# Reshaping a nanobody interface against the acetolactate synthase small subunit

The starting design was a 118-residue nanobody (VHH) modelled against a mostly helical face of the acetolactate synthase small subunit from Methanopyri.

Target sequence: MLVKGGCELSKRRVLSVLVKDRPGVMQRVSGLFRRRGFNIDSIAEGPSEREGLARMTLTVKGNEQTIEQVVKQLNKLVDVIKVSELDPERTVERQLALVKIRTKDRARAAELARAAGAEVVDVGRETITVEIVGEPQDVESLLELMKDIGNIVEIARTGIVAMERET

Starting nanobody: EVQLVESGGGLVQPGGSLRLSCTASGMISNIFVMGWYRQAPGNQRELAATILGGTLTKYADSVKGRFTISRDKNTVYLQMNSLKPEDTAVYYCHLLGSSPSSGLELYWGQGTQVTVSS

Residues are numbered sequentially along each chain, not by an antibody scheme. The nanobody covered a nonpolar patch, with V33 and L96 against target A116, L52 against target L142, and F32 against target L145. Around this center, its L56 lay on target D138, K58 hydrogen-bonded to the backbone of target G117, and E105 formed a salt bridge with target R108. In CDR3, L104 and L106 added further packing.

Nothing was tested at the bench: all structures and effects on binding were computed. Each design was made by mutating the best nanobody so far, called the parent, and was compared with it.

## The nonpolar center and its charged rim

The first design combined V33W, L56I and L106M. In the parent, V33 touched target A116, L56 touched target D138, and L106 lay across target E111, L112 and A115. The prediction was a far worse binder, and the parent was kept. No reliable pose emerged. Tryptophan may have been too large for the space over A116, although any of the mutations could have contributed.

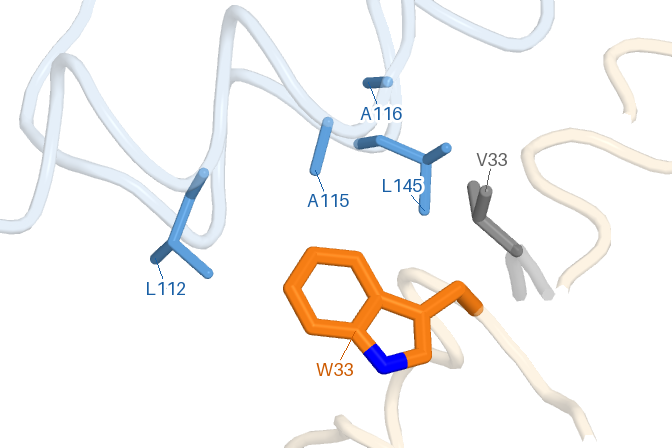
V33W near target L112, A115, A116 and L145, with the old side chain gray, the new one orange and target residues blue. Here and below, any dashes link polar atoms that lie close in one sampled model; the text follows the consensus of the predictions, so the two can differ.

Next came L56R and S98K. L56 had rested on target D138, while S98 had no lasting contact. Predicted affinity improved, and this design became the parent. R56 still packed on D138, and K98 now lay against target D148 and formed a salt bridge with it. Both mutations put positive charge beside acidic residues, a plausible source of the gain, though their shares could not be separated.

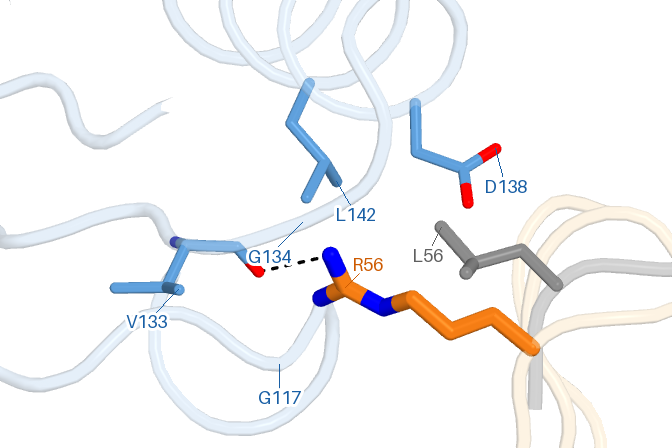
L56R beside target G117, V133, G134, D138 and L142.

L96V and E105Q altered a leucine that touched target A115 and A116 and the glutamate paired with target R108. Applied to the parent, they were predicted to disfavor binding and were dropped. V96 touched target A115 and L145, Q105 only grazed target R108 and L112, and binder L106 lost its contact with L112. Giving up the salt bridge was a likely cost, since glutamine keeps the shape of glutamate without its charge.

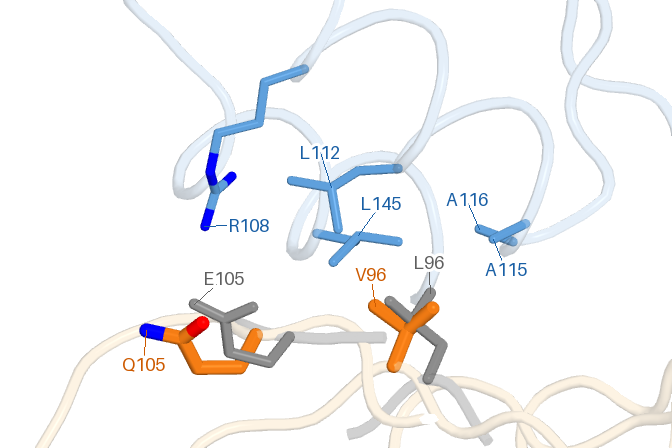
L96V and E105Q with target R108, L112, A115, A116 and L145.

F32Y and E105D changed the ring on target L145 and, again, the partner of target R108. In the model, this design was probably indistinguishable from the parent, which stayed. Y32 kept the packing and D105 kept the salt bridge, suggesting that an added hydroxyl and a shorter acid could both be accommodated.

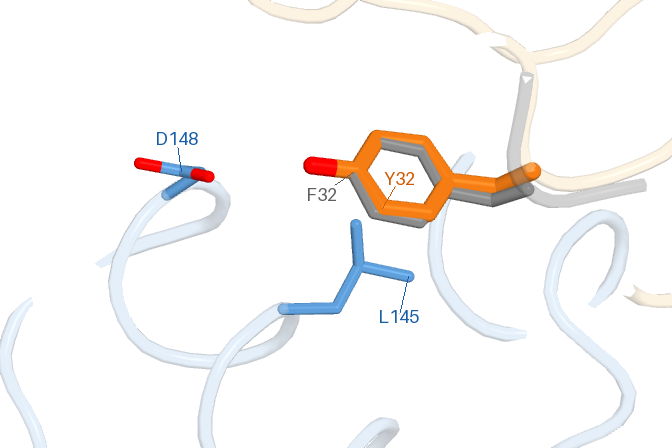
F32Y beside target L145 and D148.

R56L and K98S restored the starting residues at the contacts with target D138 and D148, while P100R replaced a proline with no stable contact. Of the two designs, the parent was the better predicted binder. L56 still touched D138, but neither S98 nor R100 engaged the target, and new hydrogen bonds elsewhere did not compensate. Positive charge seemed useful only where it could reach a partner.

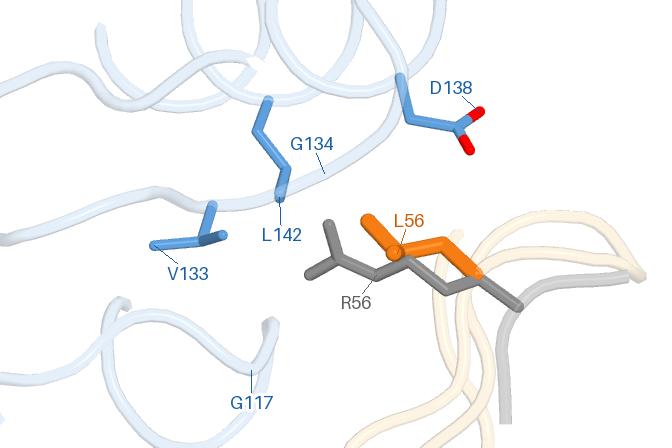
R56L near target G117, V133, G134, D138 and L142.

## CDR1 and the helix around target L145

F32S, V33L and L52I changed the residues lying on target L145, A116 and L142, respectively. By prediction, they probably impaired binding, and none was retained. The model could not place this nanobody with confidence. Removing an aromatic ring while reshaping two aliphatic side chains may have spoiled the nonpolar fit.

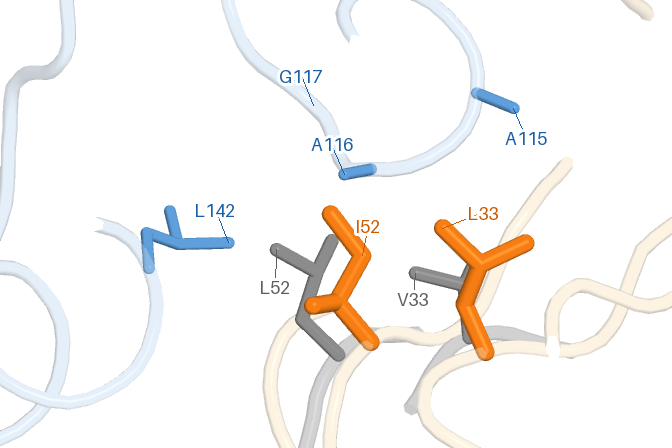
L52I and V33L with target A115, A116, G117 and L142.

F32M and K98R replaced the ring on target L145 and the lysine paired with target D148. The computed result was a worse binder, so the parent stood. M32 touched target S141 and L145, and R98 kept the salt bridge but no longer packed on D148. Elsewhere, binder L106 lost target L112 while other contacts formed, so the contacts did not clearly explain the decline.

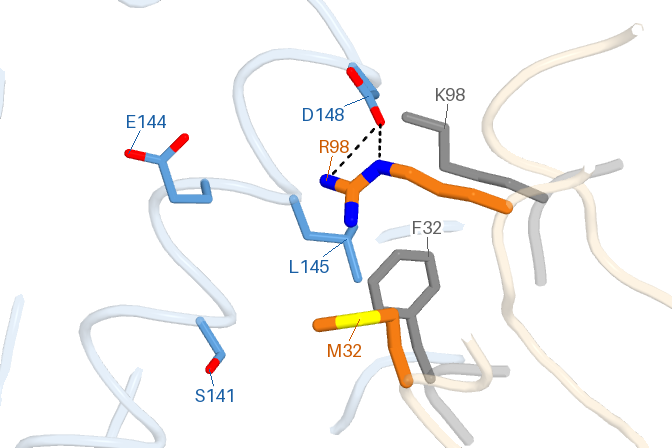
K98R and F32M with target S141, E144, L145 and D148.

N30R, F32Y and L96V came together. N30 had made no steady contact, F32 lay on target L145, and L96 touched target A115 and A116. Modelled affinity improved, and all three passed into a new parent. R30 formed a salt bridge with target E144. Y32 packed on target E144 and L145 and hydrogen-bonded to D148, while V96 touched target A115 and L145. Framework Y37 also reached A115.

F32Y and L96V had each appeared earlier without a gain, which made the new salt bridge an attractive explanation. The mutations may also have worked jointly, since the tyrosine's hydrogen bond had been absent from the earlier design.

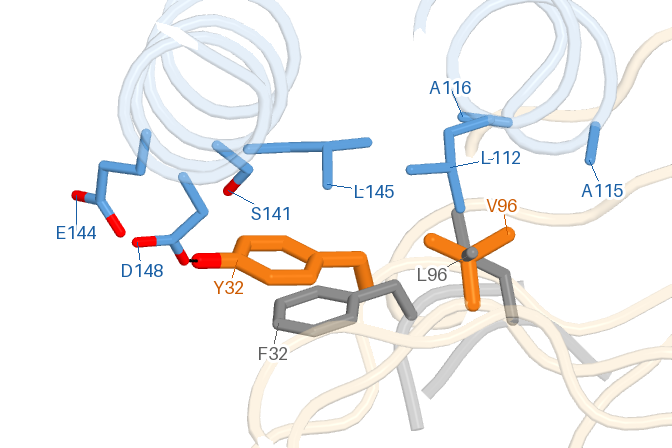
L96V and F32Y among target L112, A115, A116, E144, L145 and D148.

## CDR2 and the surface around target A116 and G117

V33W, R56K and K98E followed. V33 sat on target A116, R56 touched target D138 and hydrogen-bonded to the backbone of target V133, and K98 paired with target D148. Together the mutations were predicted to disfavor binding strongly and were discarded. There was no dependable pose to inspect. Crowding by tryptophan was again plausible, as was repulsion between E98 and the target's D148.

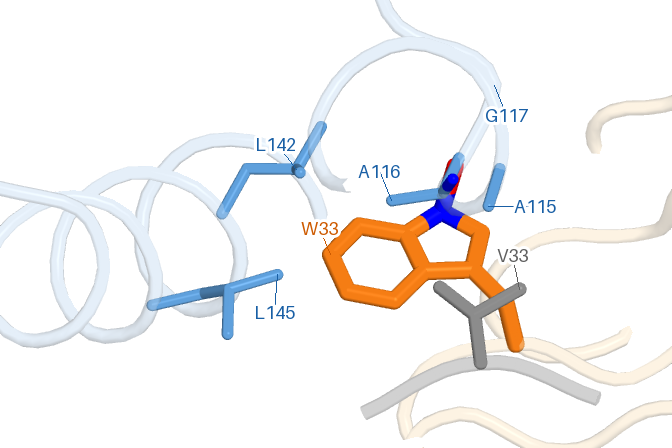
V33W near target A115, A116, G117, L142 and L145.

R56Y and L106K replaced the arginine at target V133 and D138 and the leucine on target E111 and A115. The model marked this design as probably looser than the parent, which was kept. Y56 preserved the backbone hydrogen bond and packed on target V133, G134 and D138. K106 formed a salt bridge with E111 but left A115, as did binder Y37 and H94. The losses around that alanine may have outweighed the new interactions, since an exposed salt bridge competes with water and often yields little.

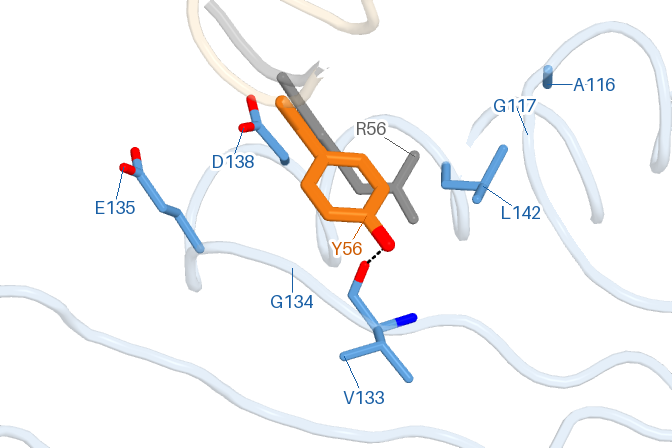
R56Y beside target G117, V133, G134, D138 and L142.

R56F and K58N changed the same arginine and the lysine that hydrogen-bonded to the backbone of target G117. Neither parent nor variant was the better predicted binder, and the parent remained. F56 packed on target G134 and D138 without the hydrogen bond to V133, and N58 only brushed G117. Those hydrogen bonds appeared dispensable here, or else the ring's packing offset their loss.

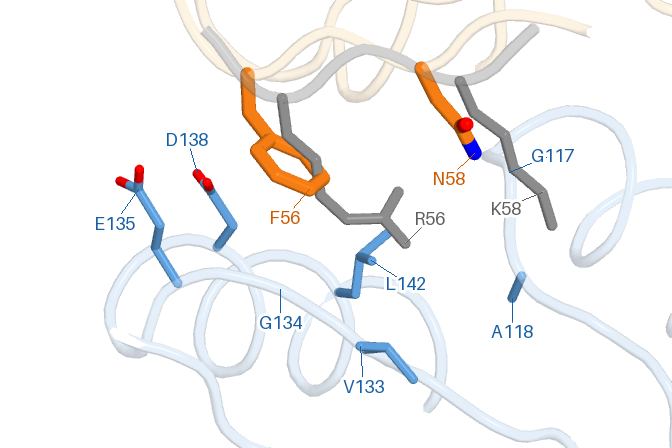
R56F and K58N with target G117, V133, G134 and D138.

V33L, L52Q and K98M altered the valine on target A116, the leucine on target D138 and L142, and the lysine paired with target D148. They were expected to impair binding severely and were not carried forward. No convincing pose was found. Extra bulk at 33, a polar amide against a target leucine and removal of a salt bridge were all possible causes.

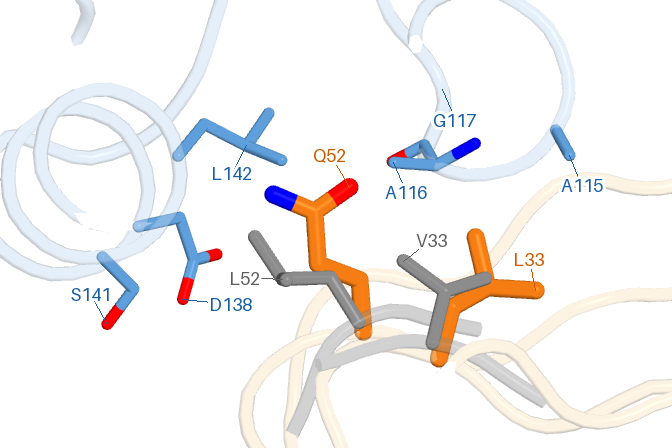
L52Q and V33L with target A115, A116, G117, D138, S141 and L142.

V33A and K58N shortened the side chains touching target A116 and G117. The prediction was a far better binder, which became the parent. A33 still touched A116, and N58 both packed on G117 and hydrogen-bonded to its backbone. Binder T50 gained packing and a hydrogen bond to the backbone of target A115, and binder R56 gained a hydrogen bond to the backbone of G117.

A smaller residue at 33 may have let its neighbors settle closer, consistent with the poor showing of every design carrying leucine or tryptophan there. K58N had brought no gain alongside R56F, which also pointed toward V33A, but neither mutation was tried alone.

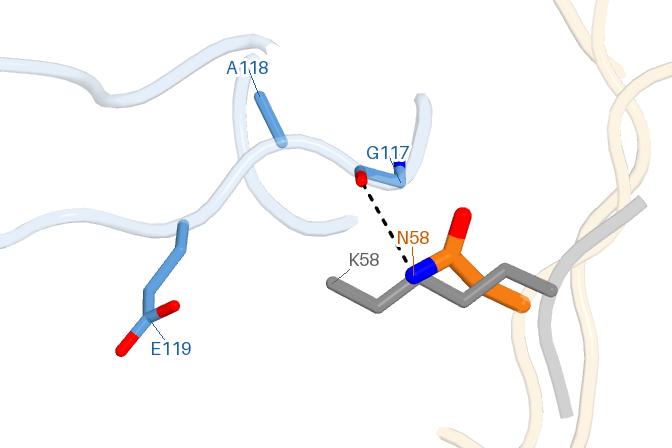
K58N beside target G117, A118 and E119.

## CDR3 and the edges of the interface

The next design carried T55H, V96L and L104R. T55 had only skimmed target D138, and V96 touched target A115 and L145. L104 lay among target L112, L145, D148 and I149, with a backbone hydrogen bond to R108. Predicted affinity was badly compromised, and the parent was retained. With no trustworthy pose, the cause was uncertain. Arginine at 104 would put a charge in largely nonpolar surroundings, and leucine at 96, accommodated in earlier parents, may no longer have fitted.

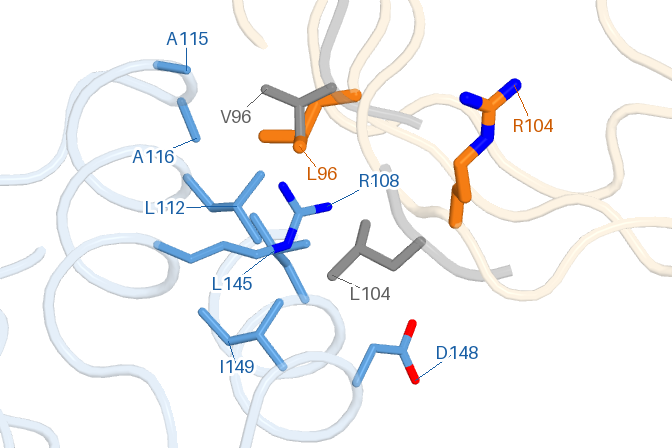
V96L and L104R among target R108, L112, A115, A116, L145, D148 and I149.

S101E and E105Q replaced a serine with no persistent contact and a glutamate that by now only grazed target L112. Applied to the parent, they were binding-neutral in the model and were not adopted. E101 found no partner and Q105 remained marginal, while binder T50 lost its packing on target A115. Unlike the earlier E105Q, this one had no salt bridge to remove, which may explain why it was tolerated.

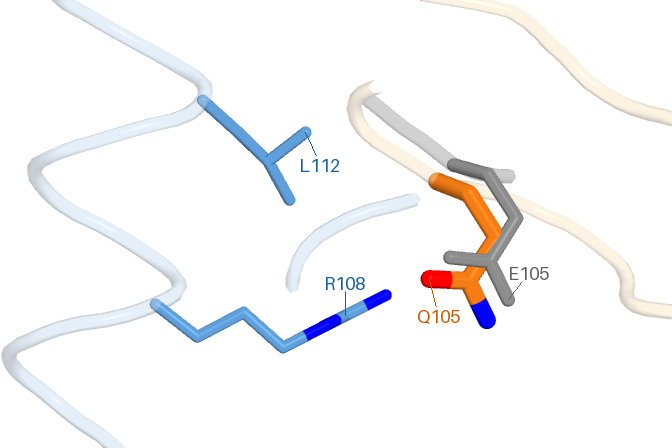
E105Q near target R108 and L112.

Y32F and N58D came next. Y32 had packed on target E144 and L145 and hydrogen-bonded to D148, while N58 bonded to the backbone of target G117. The design was computed to be probably looser than the parent and was set aside. F32 kept the packing but lost the hydrogen bond, and D58 scarcely reached G117. The missing hydroxyl could have mattered, as could placing an acid near a largely acidic surface.

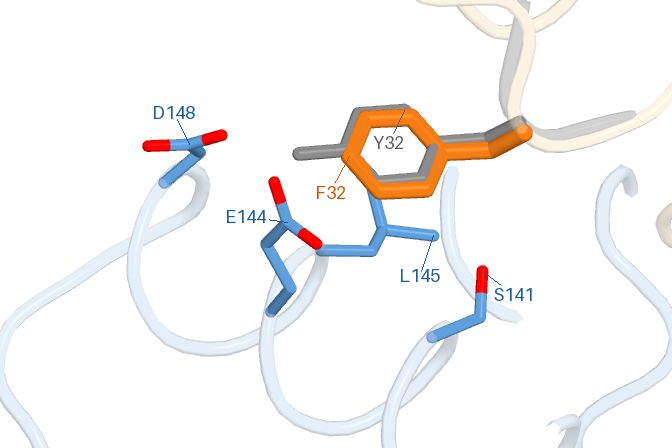
Y32F beside target S141, E144, L145 and D148.

S29T and S99T each added a methyl group to a serine without steady target contact. The prediction favored neither design, so the parent stayed. Neither threonine engaged the target, which probably explained the indifference, although nearby contacts rearranged and binder T55 gained a hydrogen bond to target D138.

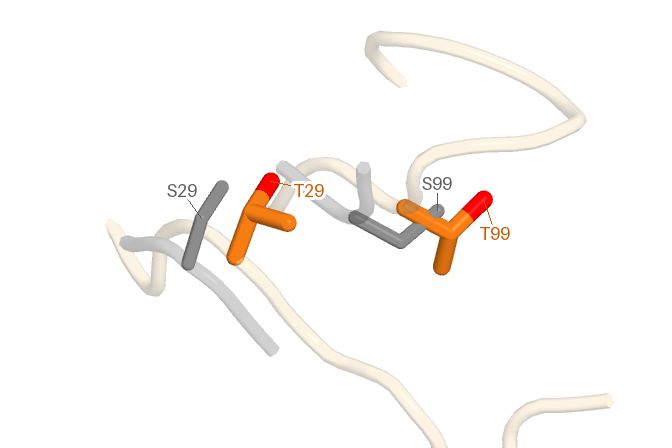
S29T and S99T, with no target residue close enough to be drawn.

Y32R and N58Q replaced the tyrosine at target E144, L145 and D148 and the asparagine at target G117. According to the model, they probably impaired binding, and the parent was kept. The pose shifted. R32 reached target A116, L142 and L145 and formed a salt bridge with D138, while Q58 lost steady contact. Binder A33 left A116, and Y37 and T50 lost interactions with target A115. The arginine's new contacts seemed to come at the expense of the central fit, though the longer side chain at 58 may have shared the blame.

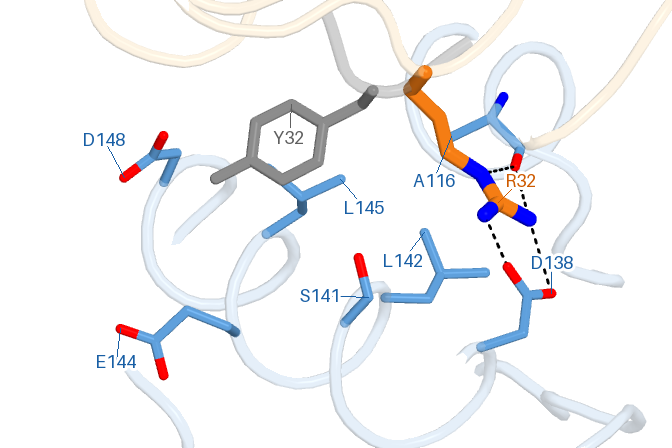
Y32R among target A116, D138, S141, L142, E144, L145 and D148.

## The whole interface

The best design was the one produced by V33A and K58N, which also inherited L56R, S98K, N30R, F32Y and L96V. It was predicted to bind far better than the starting nanobody, with a confidently modelled interface.

Final nanobody: EVQLVESGGGLVQPGGSLRLSCTASGMISRIYAMGWYRQAPGNQRELAATILGGTRTNYADSVKGRFTISRDKNTVYLQMNSLKPEDTAVYYCHLVGKSPSSGLELYWGQGTQVTVSS

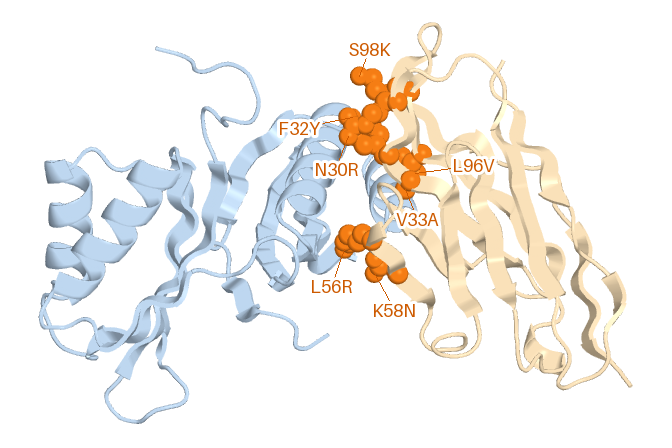
The final complex, with the target pale blue, the binder pale orange and side chains that differ from the start as orange spheres.

The predictions favor a close fit over target A115, A116 and G117. Such small residues leave their backbone accessible, and binder T50, R56, N58 and H94 all hydrogen-bonded along this stretch. The favored combination has alanine at binder position 33, valine at 96 and asparagine at 58, with leucines at 52, 104 and 106 covering the surrounding nonpolar surface.

At the acidic rim, the predictions favor well-placed positive charges and hydrogen-bond donors: binder R30 at target E144, K98 and Y32 at target D148, and R56 beside target D138. Position 56 seemed to accept other side chains, and the changes tried at 29, 99 and 101 made little difference.

The predictions argue against bulk at 33, polar or charged replacements for those leucines, loss of the ring at 32 or the lysine at 98, and an acid at 58. Because mutations came in groups, these preferences are inferences. Even a new salt bridge brought no predicted gain in designs that gave up contacts with target A115.